Designing a minibinder for a GNAT family N-acetyltransferase

The target is a GNAT family N-acetyltransferase from Mangrovimonas.

Target sequence: MSKNSLPVLKTKRLLLRALKSEDWKMISFLRSDPKINEFVDRPKAETKEAALAFINKIINPVDGPPAQYWGICLRSKDSIIGTVCLWNFSEDRTQAELGYDLNYEFQGKGYMNECLNEILRFGFQYLNLKEISAMTHYNNVASMKLLERLGFLKEAKPFEEDPNLLIFRKSNPNAH

Starting binder sequence: MSEALRELLKLGWGARFIRRLEREGASPELIAKVLEEYAKLPDRGRPSFRKVMEIYERYLRERR

Structure prediction before any mutation:
């Protein structure tokens, strides 16, 4: 039963919750704004209908459990300021990839570092992942610095299928 | 060709997926089937080679 529900996660300043239809405007912005998506190559959601469709696919998956995908809120606000997810799980579900974005008005305040510390704890302790990876464009200096601060190690070689993407990995500190 | 596949191909990832499946020995017909199925999946992040390969390997098992 609880396998199909996304847990709410809390930090000092943040609440991470499931997406809801009211988030469509910020979802459209986060997925379509050229500044936010400068280093990310993914489908846009420029219309209300596209944003609602995206949200619906995330919260009502056709095959399998709910996505591990959260809206990031300040504790005092209901509106989201960004998103974070664990996705691209390995078949044995011991590995997953980290994805995140943040409205640029909220960057530079330590929010994403605070958020990702909680997501890493959740992934390693609750989901029992052995490894979490992230990929970022080689020009995305901010993302690289964030991942390094979180203890990710950069692989020597870029992603074979897209050399613009650097691969960062972090092993579960409590695994053998 | 479905609209979902057309959108995937605009991202440039389509060409990368095709090249990878060709290196695996997939026929053009099998590549099309794999990519049509992949393109229908929920969009969650950047296109995923892991998921494309899972679909491809499933098709190989089903054909045997």
């Amino acid at each position: 039963m609880s396998k199909n529900s996304l847990p709410v996660l809390k930090t000092k300043r943040l609440l991470l919750r499931a997406l809801k239809s009211e988030d469509w405007k910020m979802i459209s912005f986060l997925r379509s704004d050229p500044k936010i998506n400068e280093f990310v190559d993914r489908p846009k959601a420029e219309t209300k209908e596209a944003a609602l469709a995206f949200i619906n696919k995330i919260i009502n998956p056709v095959d399998g459990p709910p996505a591990q995908y959260w809206g990031i809120c300040l504790r005092s606000k209901d509106s989201i300021i960004g998103t974070v997810c664990l996705w691209n799980f390995s078949e044995d579900r011991t590995q997953a990839e980290l994805g995140y974005d943040l409205n640029y008005e909220f960057q530079g305040k330590g929010y994403m570092n605070e958020c990702l510390n909680e997501i890493l704890r959740f992934g390693f302790q609750y989901l029992n992942l052995k490894e979490i990876s992230a990929m970022t464009h080689y020009n995305n200096v901010a993302s690289m610095k964030l991942l390094e601060r979180l203890g990710f190690l950069k692989e020597a070689k870029p992603f074979e299928e897209d050399p613009n993407l650097l691969i960062f990995r972090k092993s579960n500190p409590n695994a053998h | 060709m479905s609209e979902a596949l057309r959108e995937l191909l605009k991202l440039g990832w389509g060409a990368r997926f095709i090249r990878r499946l060709e290196r695996e020995g997939a026929s053009p017909e099998l590549i099309a089937k794999v990519l049509e199925e992949y393109a229908k999946l929920p969009d969650r992040g950047r296109p995923s080679f892991r998921k494309v390969m899972e679909i491809y390997e499933r098709y190989l098992r089903e054909r045997r």

All complexes here are computer models, and every binding outcome is predicted from them rather than measured.

1. Binder loop residue R44 rests against target I58 and A67, while G45 grazes target R42 and W87. Would R44P/G45S outcompete the starting design? Yes, plausibly it would, and both changes are kept. P44 nestles against target Y69, C85 and W87, its backbone hydrogen bonding to target R31 and R42, and S45 also meets W87. Proline may stiffen the loop against this aromatic patch, though neither change is tested alone.

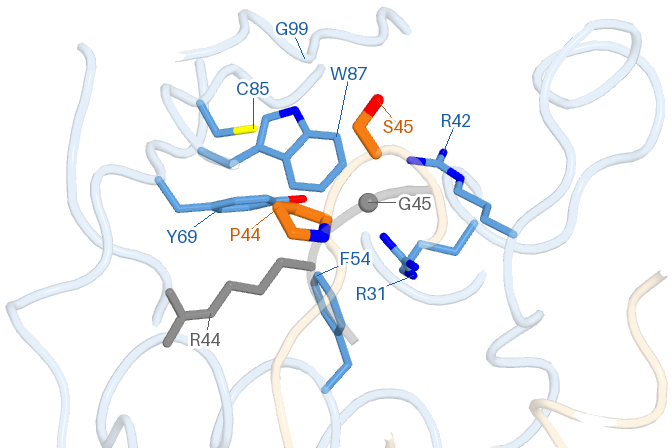
R44P/G45S near target R31, Y69 and W87, with old side chains gray, new ones orange and target residues blue. Here and below, any dashes link polar atoms that lie close in one sampled model; the text counts only contacts that most of the models share.

2. Binder S45 lies against target W87, and K51 brushes target N88. What verdict describes the predicted effect of S45R/K51R? None. Both arginines reach target W87, and R45 adds a salt bridge to target D101 and a hydrogen bond to the Y100 backbone. The cost of ordering and desolvating long charged chains may cancel these gains. Neither change is kept.

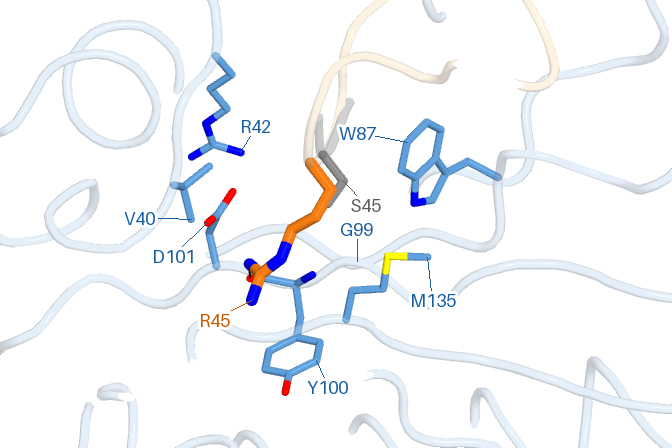
S45R beside target W87, Y100 and D101.

3. Binder loop residue L41 skims target K57, and F49 in helix 4 contacts target F159 and E161. Does L41N/F49L gain or lose affinity? It gains predicted affinity and becomes the best design so far. L49 keeps the same partners, and N41 has no stable one. Elsewhere, target D41 gains bonds to binder R16 and the backbones of G12 and W13, so helix 2 may sit better, through either change.

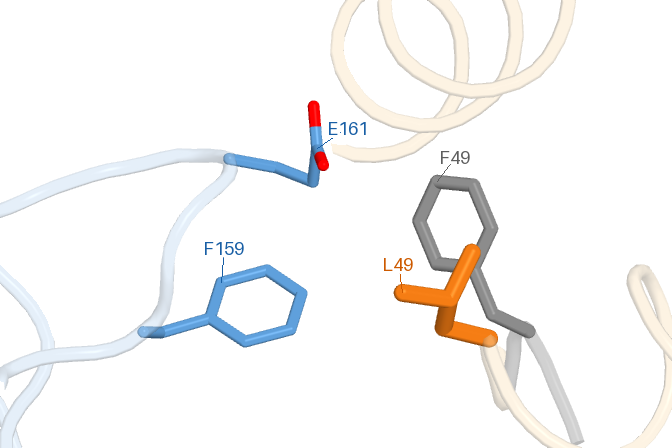
F49L beside target F159 and E161.

4. Binder R16 in helix 2 forms salt bridges with target D41 and D162, while loop residue R46 pairs with target E97 and lies against W87 and M135. If we make R16Y/R46K, do we lose affinity? Yes, predicted affinity falls sharply, and no reliable binding arrangement emerges. Tyrosine lacks the charge and lysine has less reach than arginine, so either could be responsible.

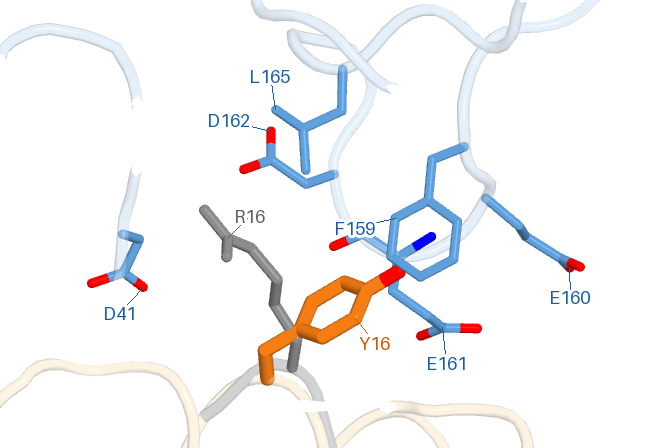
R16Y laid onto the earlier design's pose, near target D41, E161 and D162.

5. Binder loop residue L11 sits against target D41, R42 and P43, and R46 pairs with target E97. Would L11M/R46I outcompete the best design so far? No, plausibly it would lose badly. The binder cannot be placed with confidence. Isoleucine cannot form the salt bridge, a likely cost, although methionine may contribute.

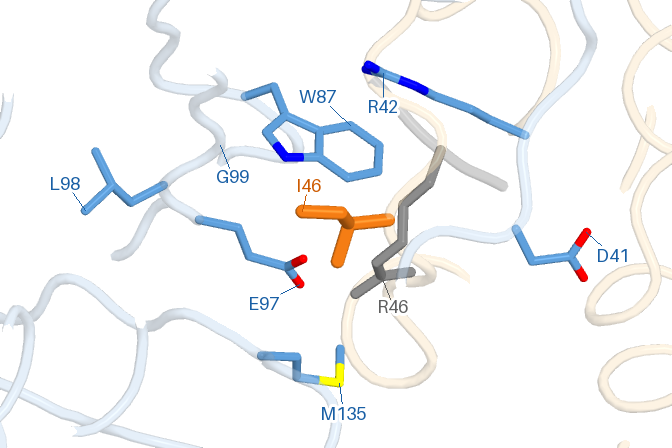
R46I among target W87, E97 and M135.

6. Binder loop residue S48 touches target W87 and hydrogen bonds to target N88. What word sums up the predicted effect of S48L? Decline, and a steep one. The modelled complex is too uncertain to supply contacts. Leucine removes a hydroxyl and adds bulk, suggesting that this spot needs something small or polar.

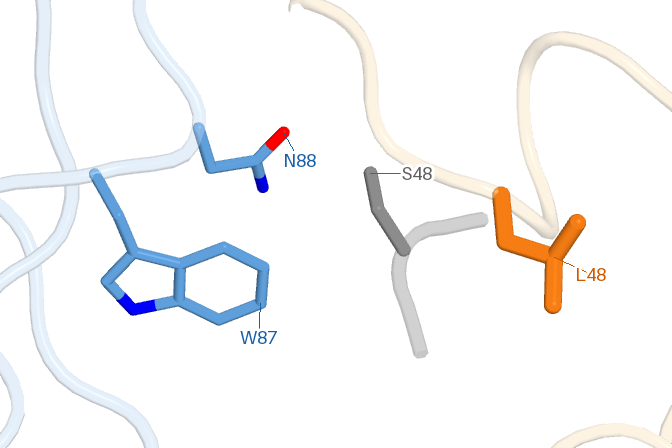
S48L beside target W87 and N88.

7. Binder L11 covers target D41 through P43, while S45 touches target W87 and bonds through its backbone to target R31. Does L11F/S45G gain or lose affinity? It is predicted to lose a great deal, with no dependable placement on the target. The ring may crowd its site, or glycine may loosen the loop.

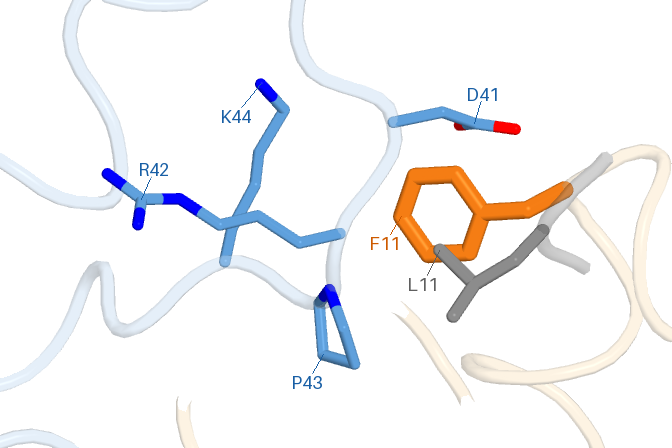
L11F near target D41, R42 and P43.

8. Binder W13 in helix 2 hydrogen bonds to target D41 and contacts target M135, F159 and L165; L49 meets target F159 and E161. If we make W13Y/L49S, do we lose affinity? Yes, modelled affinity falls. Y13 merely touches target D41, and S49 hydrogen bonds to target E161. Binder R16 and R23 lose salt bridges to target D41 and E161 respectively. Weaker anchoring at D41 or the loss of leucine's nonpolar surface could explain it.

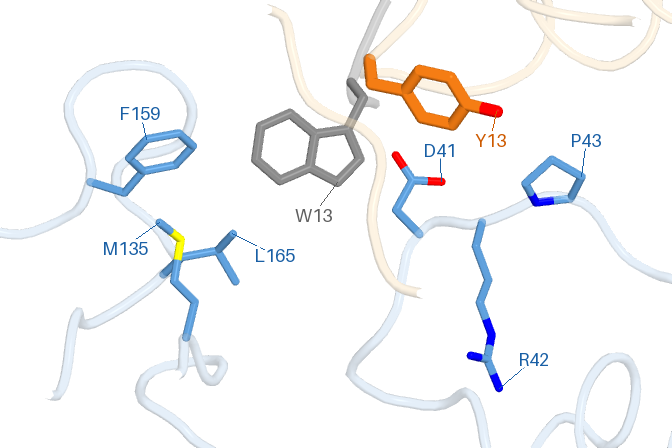
W13Y among target D41, M135, F159 and L165.

9. Binder W13 therefore still spans target D41, M135, F159 and L165. Would W13A outcompete the best design so far? Yes, plausibly it would, and it is carried forward. A13 retains the backbone hydrogen bond to target D41, binder R46 now reaches target F159, and binder R16 bonds to the backbone of target E161. The ring appears dispensable, and removing it may let the arginines settle more closely.

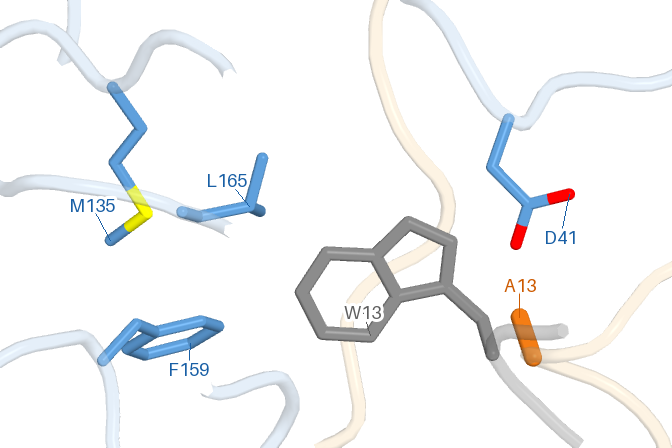
W13A near target D41, M135, F159 and L165.

10. Binder P44 lies against target Y69 and W87, and R50 in helix 4 hydrogen bonds to the backbone of target F89. What is the expected consequence of P44V/R50I? Decline. V44 keeps proline's partners and adds target I58, but I50 loses the hydrogen bond and only grazes target N88. That loss, or a more flexible loop, may be the cause.

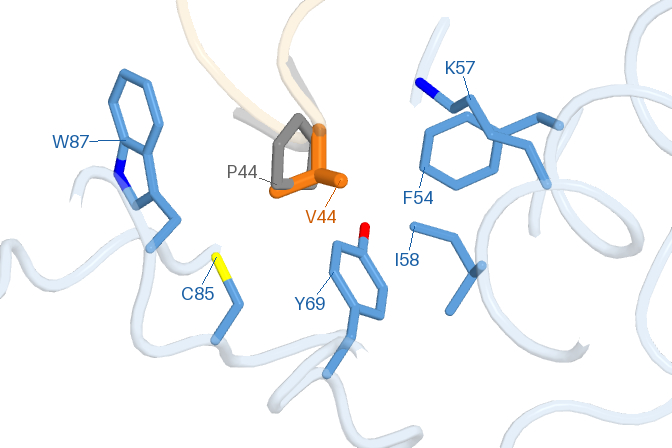
P44V among target I58, Y69 and W87.

11. Binder R16 bridges target D41 and D162 and bonds to the backbone of target E161. Does R16Y alone gain or lose affinity? It loses predicted affinity. Y16 rests against target E161 without any of those bonds, which suggests that this acidic patch prefers a positive charge to a neutral ring.

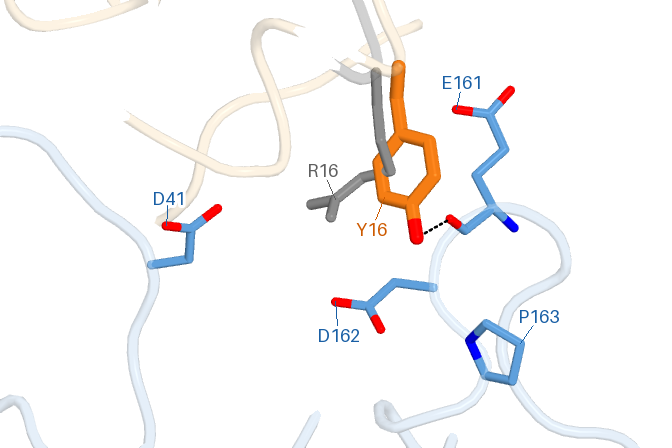
R16Y beside target D41, E161 and D162.

12. Binder R46 pairs with target E97 amid target W87, M135 and F159. If we make R46N, do we lose affinity? Yes, computed affinity falls a long way. N46 keeps only target W87, and binder P44 and R50 lose their hydrogen bonds to target R31 and F89. Arginine probably fits because its long stem lines the hydrophobic surface while its charged tip reaches the acid.

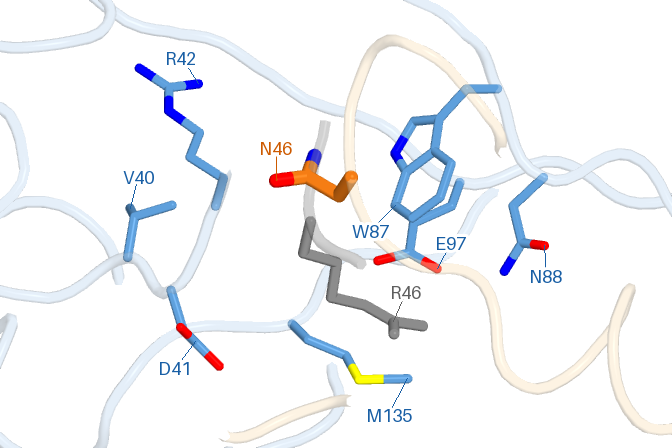
R46N near target W87, E97 and M135.

13. Binder L11 contacts target D41, R42 and P43, and N41 now leans on target K57. Would L11M/N41V outcompete the best design so far? No, plausibly it would lose by a wide margin. M11 keeps the same partners, while V41 hardly reaches K57. Binder A13 loses its bond to target D41, and R16 its salt bridge to target D162, so one change or both may shift helix 2.

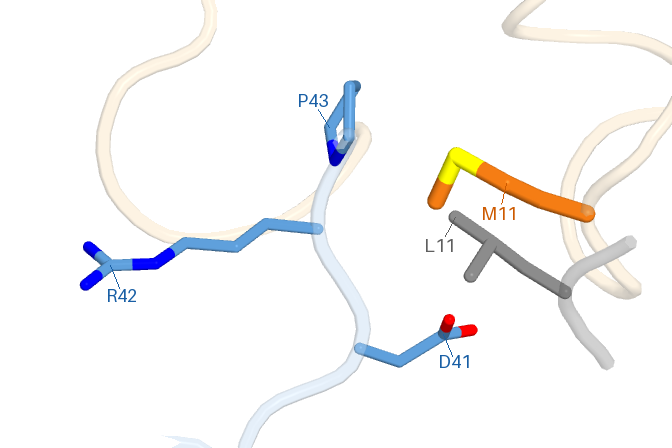
L11M beside target D41, R42 and P43.

14. Binder P44 sits on target Y69 and W87, and L49 on target E161. Which word captures the predicted effect of P44S/L49A? Decline, a large one. No trustworthy arrangement is found. Both changes remove nonpolar surface and serine also frees the backbone, any of which could matter.

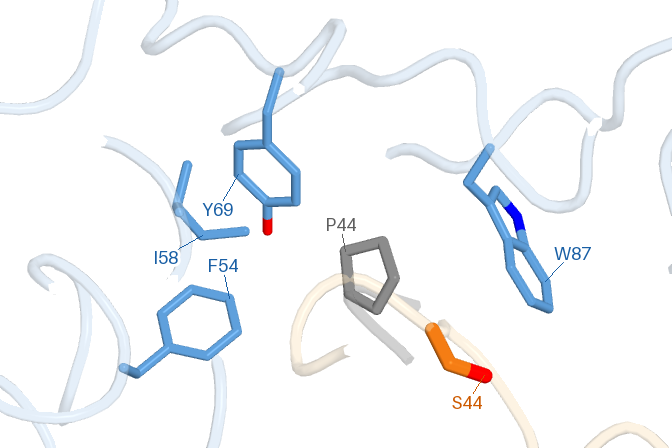
P44S among target F54, I58, Y69 and W87.

15. Binder A13 engages target D41 only through its backbone. Does A13R gain or lose affinity? It is expected to lose heavily, and its position on the target becomes uncertain. Size alone is a poor explanation, since tryptophan was accommodated. An extra positive charge close to binder R16 and R46 may be the problem, despite the target's nearby acids.

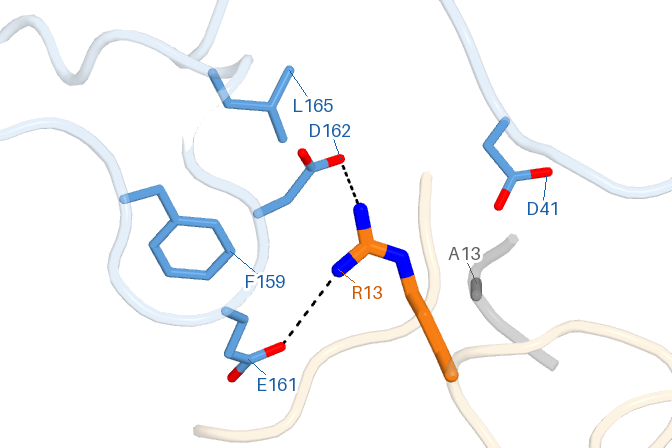
A13R near target D41, F159, E161 and D162.

16. Binder L11 lies along target D41, R42 and P43, while A32 in helix 3 makes no lasting target contact. If we make L11I/A32L, do we lose affinity? No, we are predicted to gain it, and both changes stay. I11 keeps the same partners, L32 remains off the interface, and binder G12 regains its backbone bond to target D41. Isoleucine may position that backbone better, or leucine may stabilize the binder's fold.

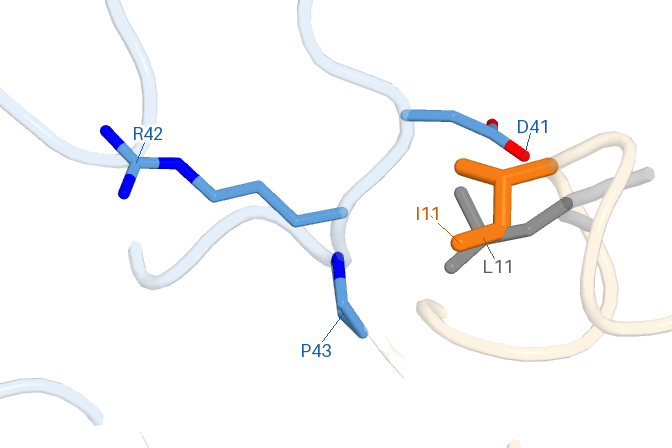
L11I beside target D41, R42 and P43.

17. Binder N41 now hydrogen bonds to target K57, and R46 engages target W87, E97, M135 and F159. Would N41R/R46H outcompete the best design so far? No, plausibly it would fall far behind. R41 scarcely meets K57. H46 touches target W87, M135 and L165 but offers E97 a hydrogen bond in place of a salt bridge. Histidine's mostly neutral ring may be inadequate, and arginine near the target's lysine may add repulsion.

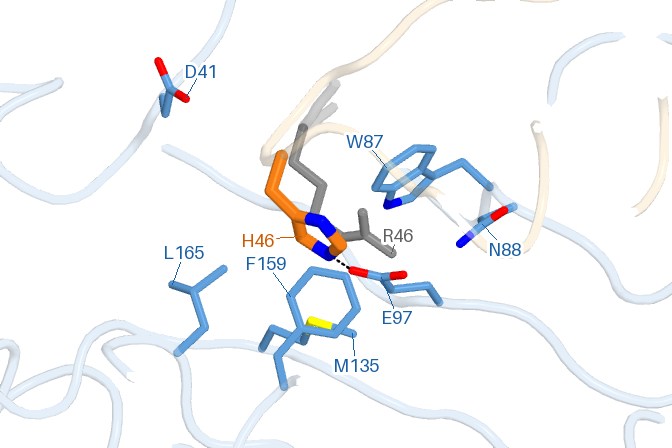
R46H among target W87, E97, M135 and L165.

The best design overall is candidate 16, which carries L11I/W13A/A32L/L41N/R44P/G45S/F49L and is predicted to bind far better than the start.

Final binder sequence: MSEALRELLKIGAGARFIRRLEREGASPELILKVLEEYAKNPDPSRPSLRKVMEIYERYLRERR

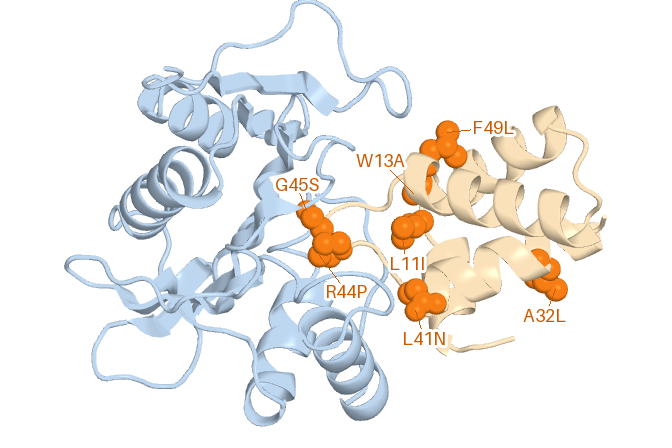
The final complex, with the target pale blue, the binder pale orange and side chains that differ from the start as orange spheres.

The predictions favor a binder anchored by two arginines: R46, reaching past target W87, M135 and F159 to E97, and R16, between target D41 and D162. Around R46 they favor proline at binder position 44 against target Y69 and W87, and serine at 48. Serine at 45, leucine at 49, a hydrogen-bonding arginine at 50 and asparagine at 41 also belong to the preferred design, though their support comes only from paired changes. Near target D41, the predictions favor a branched aliphatic residue at binder position 11, likewise judged from pairs, and a small alanine at 13, with the backbones of 12 and 13 supplying hydrogen bonds. They disfavor replacing either anchoring arginine, putting leucine at 48 or arginine at 13, and possibly using methionine or phenylalanine at 11.